# Fitting a nanobody to a fibronectin type-III domain of Sevenless

How does a binder grip a surface made mostly of loops? This site, on a fibronectin type-III domain of Drosophila Sevenless, mixes leucines, prolines and tyrosines with exposed backbone and acidic side chains. A partner must cover the greasy parts without stranding polar groups away from water.

The target sequence is: LPELQLLELGPYSLSLTWAGTPDPLGSLQLECRSSAEQLRRNVAGNHTKMVVEPLQPRTRYQCRLLLGYAATPGAPLYHGTAEVYET

The starting nanobody is: QVQLQESGGGLVQAGGSLRLSCKASGITVSRNIMTWYRQAPGKERELVALIESDGTTYTVDSVKGRFTISRDNVQNTVYLEMNNLKPEDTAVYYCNAVVLRTLRSYWGQGTQVTVSS

A model of the two together, with the target as the first chain:
Amino acid sequence: LPELQLLELGPYSLSLTWAGTPDPLGSLQLECRSSAEQLRRNVAGNHTKMVVEPLQPRTRYQCRLLLGYAATPGAPLYHGTAEVYET
Amino acid sequence: QVQLQESGGGLVQAGGSLRLSCKASGITVSRNIMTWYRQAPGKERELVALIESDGTTYTVDSVKGRFTISRDNVQNTVYLEMNNLKPEDTAVYYCNAVVLRTLRSYWGQGTQVTVSS
């Protein structure tokens, strides 16, 4: 999976981008994890960037792309490289 | 440059069998995720089966035990063996390749499968 690139870092949000284009049936998600929470956001259409909010301030988040198959239980889920950001 | 060409579709009676082929060029089937999708009239395209670069396969529950995905790395071809076909399997079947590193994907033109009762 493509690497995440940071566009903007705020105390309560992350703006990330990556190269590539999802197909309509391969569901792309952005996942961000901290010690307290895990957030997953669906990437719409041909979007190659996303804002993740709200986030906790002064918190380390590990973020990665996930590629799966929407509406298909048990189908494989592919994980990108995790990148670490601190709000 | 990358081409996927499906073949082997046709008209078959319920309970019959067909084998679909997806000949690839410009991409290596053993190095990428190769997938069969199908689309019935008026419905969204749905996953049927996939084969990963290491040979691991996944088949959706609705066709599990009836359909088998495989590949021939020398011929650079992916197959879908369809047995005990049912009218609800009627659809256009599409071959797809995904390059995980770049998220590029490629589609064939599709092959029609029609199952009559």

Both chains are numbered sequentially, without an antibody numbering scheme. Every structure and outcome here is computed, not measured. Each trial alters the template, meaning the best design so far.

## Trial 1

Q: What happens on changing the binder's isoleucine 33 to proline in CDR1, with leucine 100 to alanine and arginine 101 to lysine in CDR3?

A: The variant ranks worse, and no reliable pose emerges. In the template, Ile33 and Leu100 rest against target Tyr78, Leu100 also meets target Leu1, and Arg101 only grazes the target. Shorter side chains may leave Tyr78 poorly covered, but the substitutions cannot be judged separately.

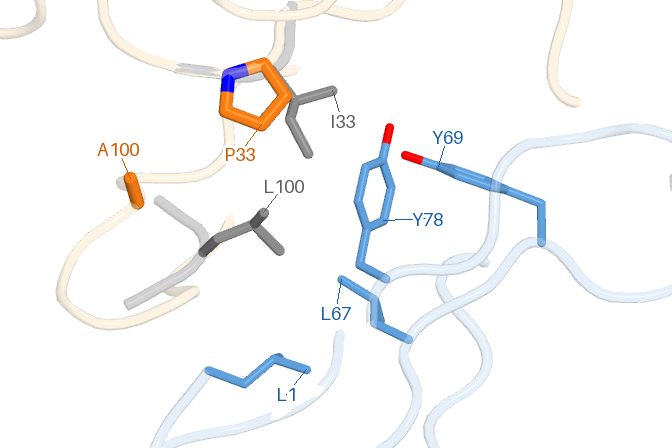
Leucine 100 to alanine and isoleucine 33 to proline, overlaid on the template's pose near Leu1 and Tyr78, with old side chains gray, new ones orange and target residues blue. The close-ups each come from a single predicted structure, whose polar contacts are dashed; some don't hold up in repeat predictions, and the text doesn't count them.

## Trial 2

Q: How about isoleucine 33 to leucine, leucine 100 to valine and, in CDR2, tyrosine 58 to arginine?

A: These are predicted to weaken binding. The template's Tyr58 lies along the target loop from Thr72 to Pro76. The variant cannot be placed confidently, perhaps because flexible, charged arginine replaces a flat ring, or because both contacts with target Tyr78 are reshaped.

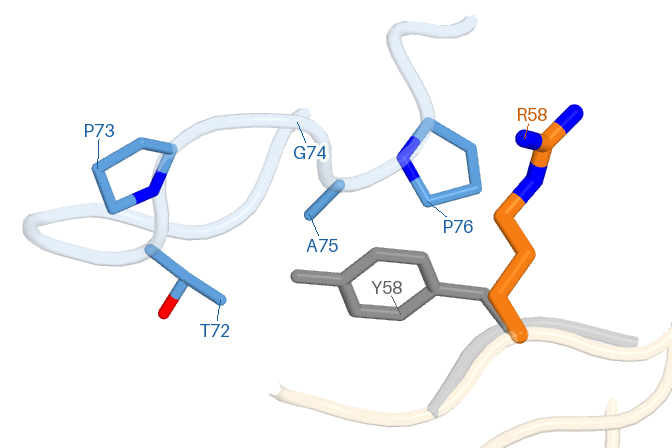
Tyrosine 58 to arginine, overlaid on the template's pose beside target Thr72 to Pro76.

## Trial 3

Q: What follows from threonine 56 to aspartate and tyrosine 58 to phenylalanine in CDR2, plus leucine 103 to tyrosine in CDR3?

A: The modelled interface improves, and this becomes the template. Tyr103 keeps leucine's contacts with target Leu1, Pro2 and Leu28, reaches Leu67 and gains backbone hydrogen bonding with Thr21. Phe58 gives up a hydrogen bond to the backbone of target Pro73 but keeps its packing, while position 56 makes no lasting contact. The larger ring at 103 is a plausible, though unisolated, cause.

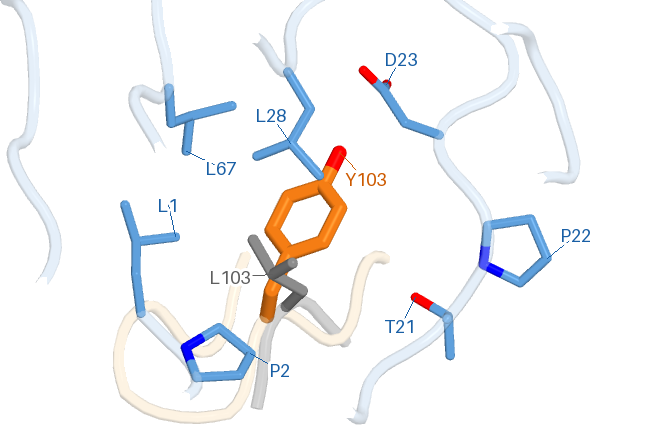
Leucine 103 to tyrosine among target Leu1, Pro2, Thr21, Leu28 and Leu67.

## Trial 4

Q: How does the design respond to valine 29 to phenylalanine in CDR1, aspartate 54 to threonine in CDR2 and arginine 101 to phenylalanine in CDR3?

A: It ranks better, so all three are carried forward. Positions 29 and 54 have no steady hold on the target. Phe101 trades arginine's backbone hydrogen bond with target Leu1 for packing against Pro2 and Glu3.

CDR3 seems to resettle: Leu100 leaves target Leu1, Thr102 engages Ala19 and Gly20, and Tyr103 hydrogen-bonds to Glu3. Binder Glu52 loses its hydrogen bond to Tyr78.

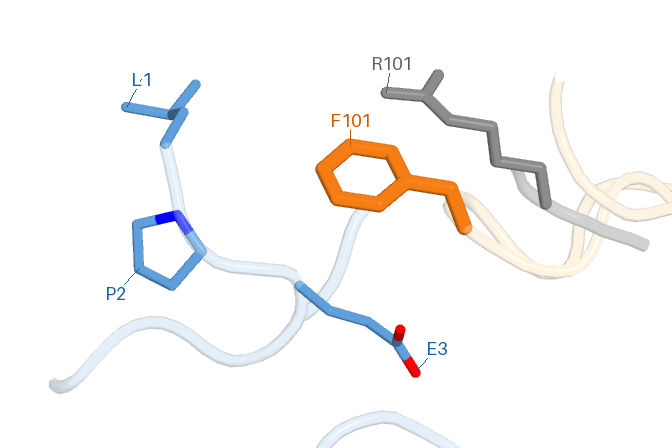
Arginine 101 to phenylalanine beside target Leu1, Pro2 and Glu3.

## Trial 5

Q: What does threonine 102 to valine do on its own in CDR3?

A: It is predicted to strengthen binding and joins the template. Both residues touch target Ala19 and form a backbone hydrogen bond with Gly20, so the contacts do not explain the gain. Valine swaps a hydroxyl for a methyl, which may better suit a nonpolar neighbor.

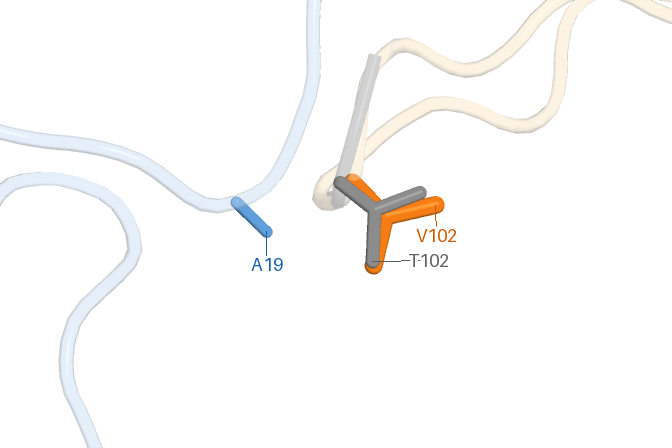
Threonine 102 to valine next to target Ala19.

## Trial 6

Q: What comes of isoleucine 33 to threonine, tyrosine 103 to phenylalanine and CDR3's arginine 104 to serine?

A: The design ranks far worse, with no dependable pose. The template's Tyr103 hydrogen-bonds to target Glu3, and Arg104 to the backbone of Ala19. Phenylalanine lacks the hydroxyl, serine lacks arginine's reach, and threonine brings polarity beside target Tyr78. Any of these could matter.

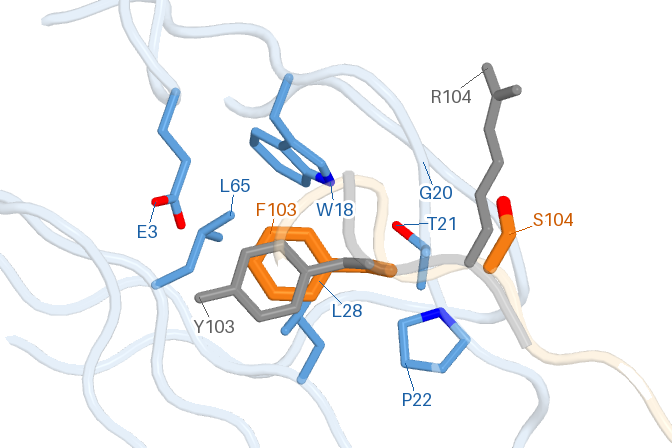
Tyrosine 103 to phenylalanine and arginine 104 to serine, overlaid on the template's pose near target Glu3, Gly20 and Leu28.

## Trial 7

Q: And CDR2's leucine 50 to lysine, with phenylalanine 101 to isoleucine and arginine 104 to tyrosine?

A: Predicted binding weakens sharply, and the model settles on no clear arrangement. Leu50 sits against target Tyr69 and Pro76 in the template, where burying a charge would probably be costly. The ring against target Pro2 and the arginine by Ala19 also go, so the cause stays open.

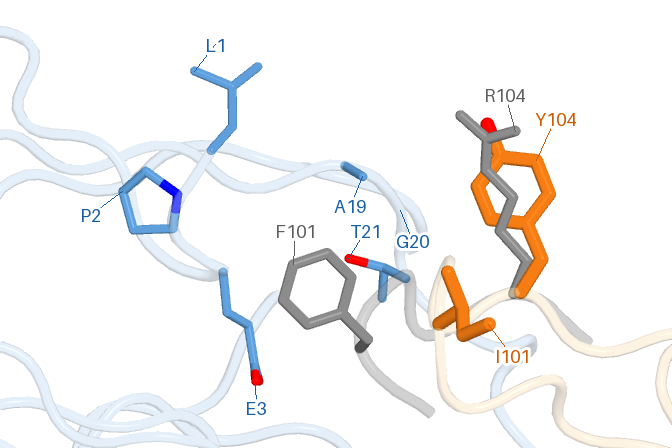
Arginine 104 to tyrosine and phenylalanine 101 to isoleucine, overlaid on the template's pose near target Pro2, Glu3 and Ala19.

## Trial 8

Q: What is the effect of isoleucine 33 to valine, phenylalanine 58 to leucine and CDR3's serine 105 to aspartate?

A: The ranking falls a long way, and the pose is uncertain. The template's Ser105 touches target Pro22 and hydrogen-bonds to Asp23, which could repel an aspartate. Smaller side chains at 33 and 58 may also cover less of target Tyr78 and the Thr72 loop.

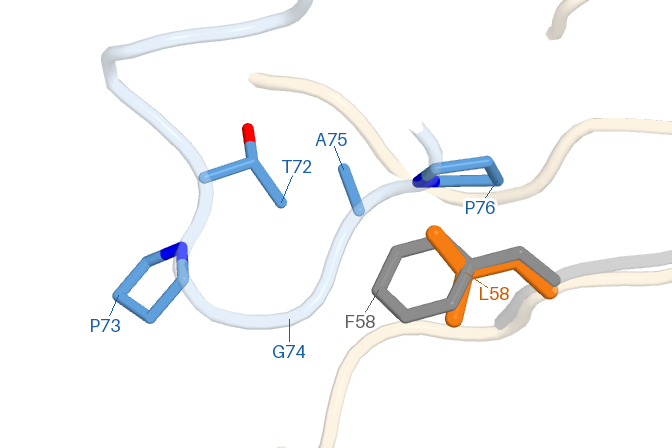
Phenylalanine 58 to leucine, overlaid on the template's pose beside target Thr72 to Pro76.

## Trial 9

Q: What if we change phenylalanine 58 to tyrosine, valine 102 to threonine and tyrosine 103 to leucine?

A: The modelled interface deteriorates greatly. With these starting residues restored, the binder shifts. Tyr58 hydrogen-bonds to target Thr72 but leaves Gly74, Thr102 loses Ala19 and Gly20, and Leu103 moves from Glu3 and Leu65 toward Leu1 and Pro2. Unchanged Phe101 loses its packing too, suggesting that CDR3 residues position one another.

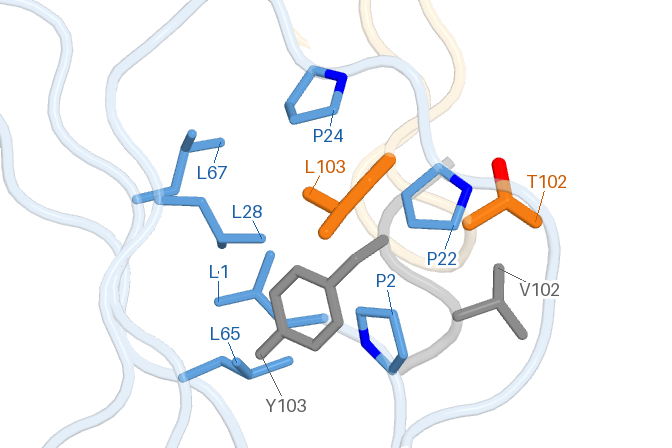
Tyrosine 103 to leucine and valine 102 to threonine near target Leu1, Pro2, Pro22 and Leu28.

## Trial 10

Q: How do phenylalanine 58 to leucine, phenylalanine 101 to tyrosine and tyrosine 103 to lysine fare?

A: They rank much worse and yield no trustworthy pose. Lysine could in principle pair with target Glu3, but it would replace a ring lying against Leu28 and Leu65. Losing the ring at 58, or adding a hydroxyl near target Pro2, may also contribute.

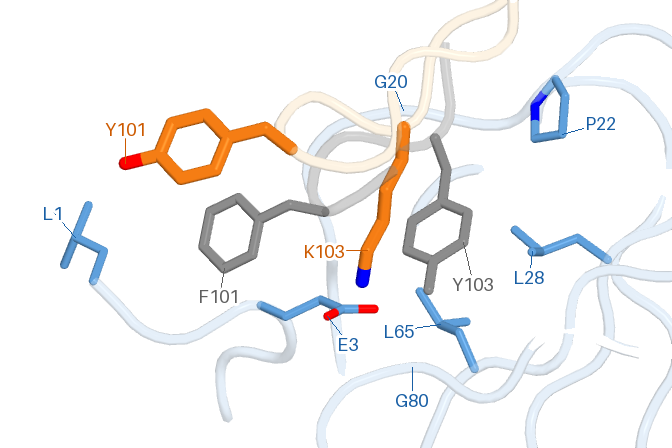
Tyrosine 103 to lysine and phenylalanine 101 to tyrosine, overlaid on the template's pose near target Glu3, Leu28 and Leu65.

## Trial 11

Q: What happens with valine 102 to leucine alone?

A: This is predicted to weaken binding greatly. Leu102 keeps the backbone hydrogen bond with target Gly20 but no longer packs against Ala19, and binder Arg104 loses its bond to Ala19. Valine and threonine both make that packing contact in earlier templates, so a compact, beta-branched shape seems to fit better.

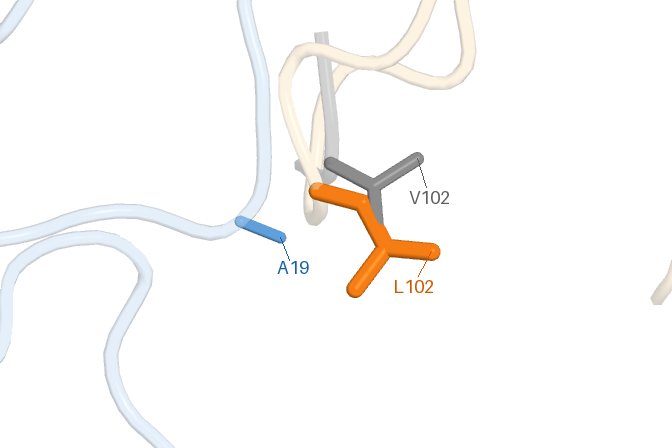
Valine 102 to leucine next to target Ala19.

## Trial 12

Q: Where do leucine 50 to isoleucine and tyrosine 103 to tryptophan take the design?

A: It ranks better and becomes the template. Ile50 adds target Tyr78 to its contacts with Tyr69 and Pro76. Trp103 keeps tyrosine's packing and its hydrogen bonds with target Glu3 and Thr21, while extending to Pro22, Leu67 and Gly80. Binder Arg104 loses its bond to Ala19. Broader nonpolar coverage probably helps, though the two substitutions cannot be separated.

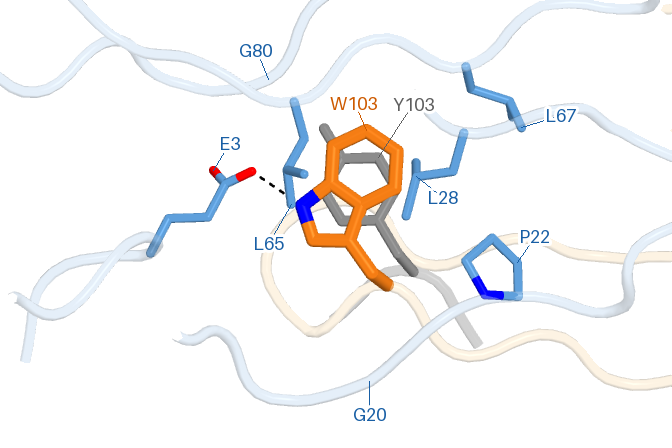
Tyrosine 103 to tryptophan among target Glu3, Pro22, Leu28, Leu65, Leu67 and Gly80.

## Trial 13

Q: What about tryptophan 103 to arginine by itself?

A: The variant ranks far worse, and no convincing pose remains. Arginine can donate hydrogen bonds, as tryptophan does to target Glu3, but its charge probably suits the patch of Leu28, Leu65 and Leu67 poorly.

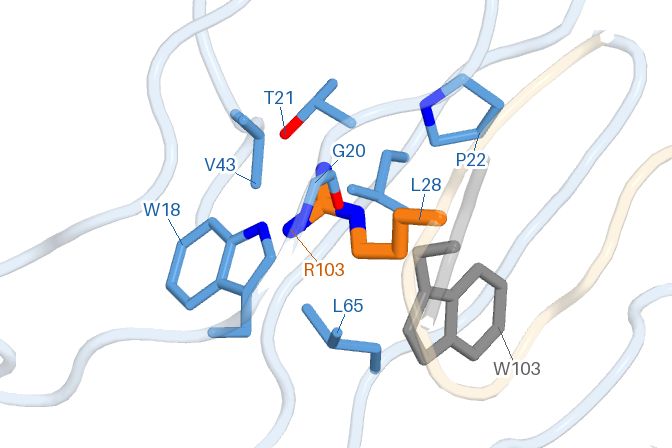
Tryptophan 103 to arginine, overlaid on the template's pose near target Pro22, Leu28 and Leu65.

## Trial 14

Q: What results from isoleucine 33 to proline, phenylalanine 58 to tyrosine and phenylalanine 101 to lysine?

A: The modelled interface deteriorates markedly. Pro33 still meets target Tyr78, and Tyr58 regains the Pro73 hydrogen bond but loses Pro76. Lys101 gives up Pro2 and Glu3 and only brushes Leu1. Binder Arg31, Ile50 and Val98 also lose contacts, which new ones from Glu52 and Leu100 apparently cannot offset.

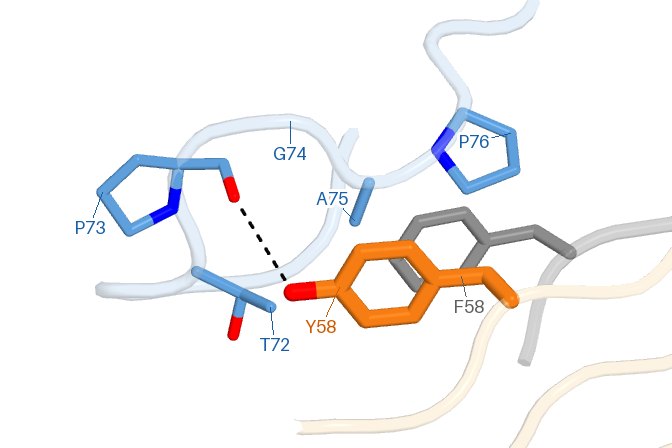
Phenylalanine 58 to tyrosine beside target Thr72 to Pro76.

## Trial 15

Q: How do isoleucine 33 to leucine, isoleucine 50 to valine and serine 105 to threonine compare?

A: Together they are expected to weaken binding substantially. Leu33 stays on target Tyr78, but the shorter Val50 loses Tyr69 and Pro76. Thr105 moves its hydrogen bond from the backbone of target Asp23 to that of Pro22. Binder Tyr37 and Trp107 gain contacts, so lost packing at 50 is one plausible explanation.

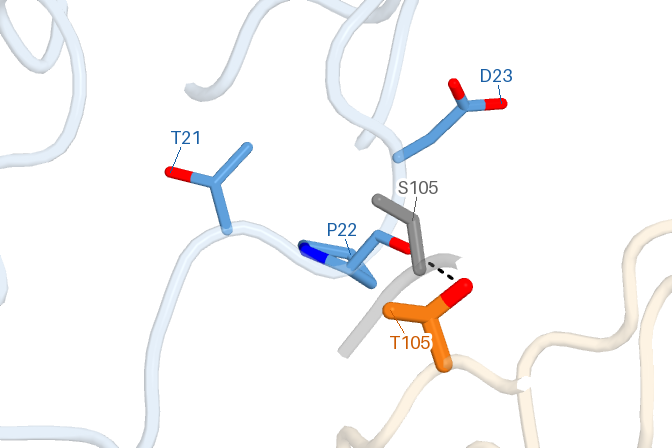
Serine 105 to threonine beside target Thr21, Pro22 and Asp23.

## Trial 16

Q: What does phenylalanine 58 to methionine do alone?

A: It ranks far worse, leaving the pose unresolved. Phe58 spans target Thr72, Gly74, Ala75 and Pro76. Methionine is also nonpolar, so the loss suggests that this loop prefers a flat, rigid ring.

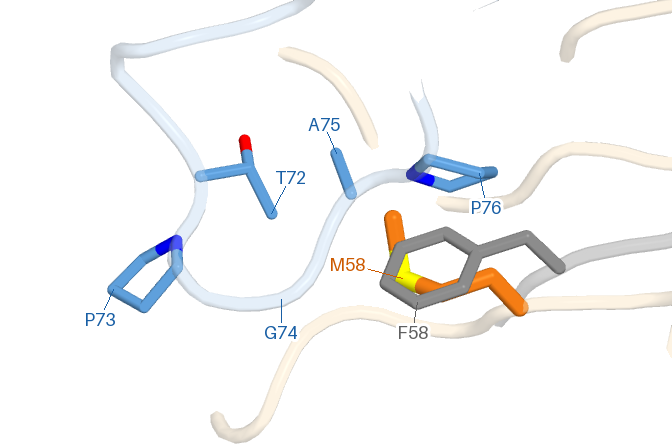
Phenylalanine 58 to methionine, overlaid on the template's pose beside target Thr72 to Pro76.

## What the target wants

The best design comes from trial 12. It ranks far better than the start and has a confidently predicted interface, carrying Phe29, Ile50, Thr54, Asp56, Phe58, Phe101, Val102 and Trp103.

Its sequence is: QVQLQESGGGLVQAGGSLRLSCKASGITFSRNIMTWYRQAPGKERELVAIIESTGDTFTVDSVKGRFTISRDNVQNTVYLEMNNLKPEDTAVYYCNAVVLFVWRSYWGQGTQVTVSS

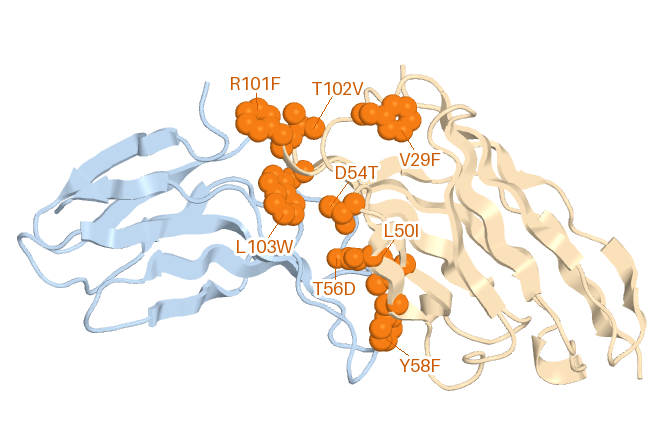
The whole final complex, with the target pale blue, the binder pale orange and side chains that differ from the start as orange spheres.

The predictions favor a large aromatic at binder position 103, covering the target's leucine patch while hydrogen-bonding to Glu3. They also favor compact valine at 102 by target Gly20 and phenylalanine at 58 along the Thr72 loop. Single substitutions support these three positions.

Grouped substitutions point, less firmly, to phenylalanine at 101 against target Pro2, isoleucines at 33 and 50 around Tyr78, and serine at 105 beside Asp23. The binder's framework residues Tyr37, Arg45, Leu47 and Trp107, never varied, cover target Leu25 and Tyr69.

The clearest things to avoid are arginine at 103, leucine at 102 and methionine at 58. More tentatively, the predictions disfavor charges against the nonpolar patches and an acid facing target Asp23.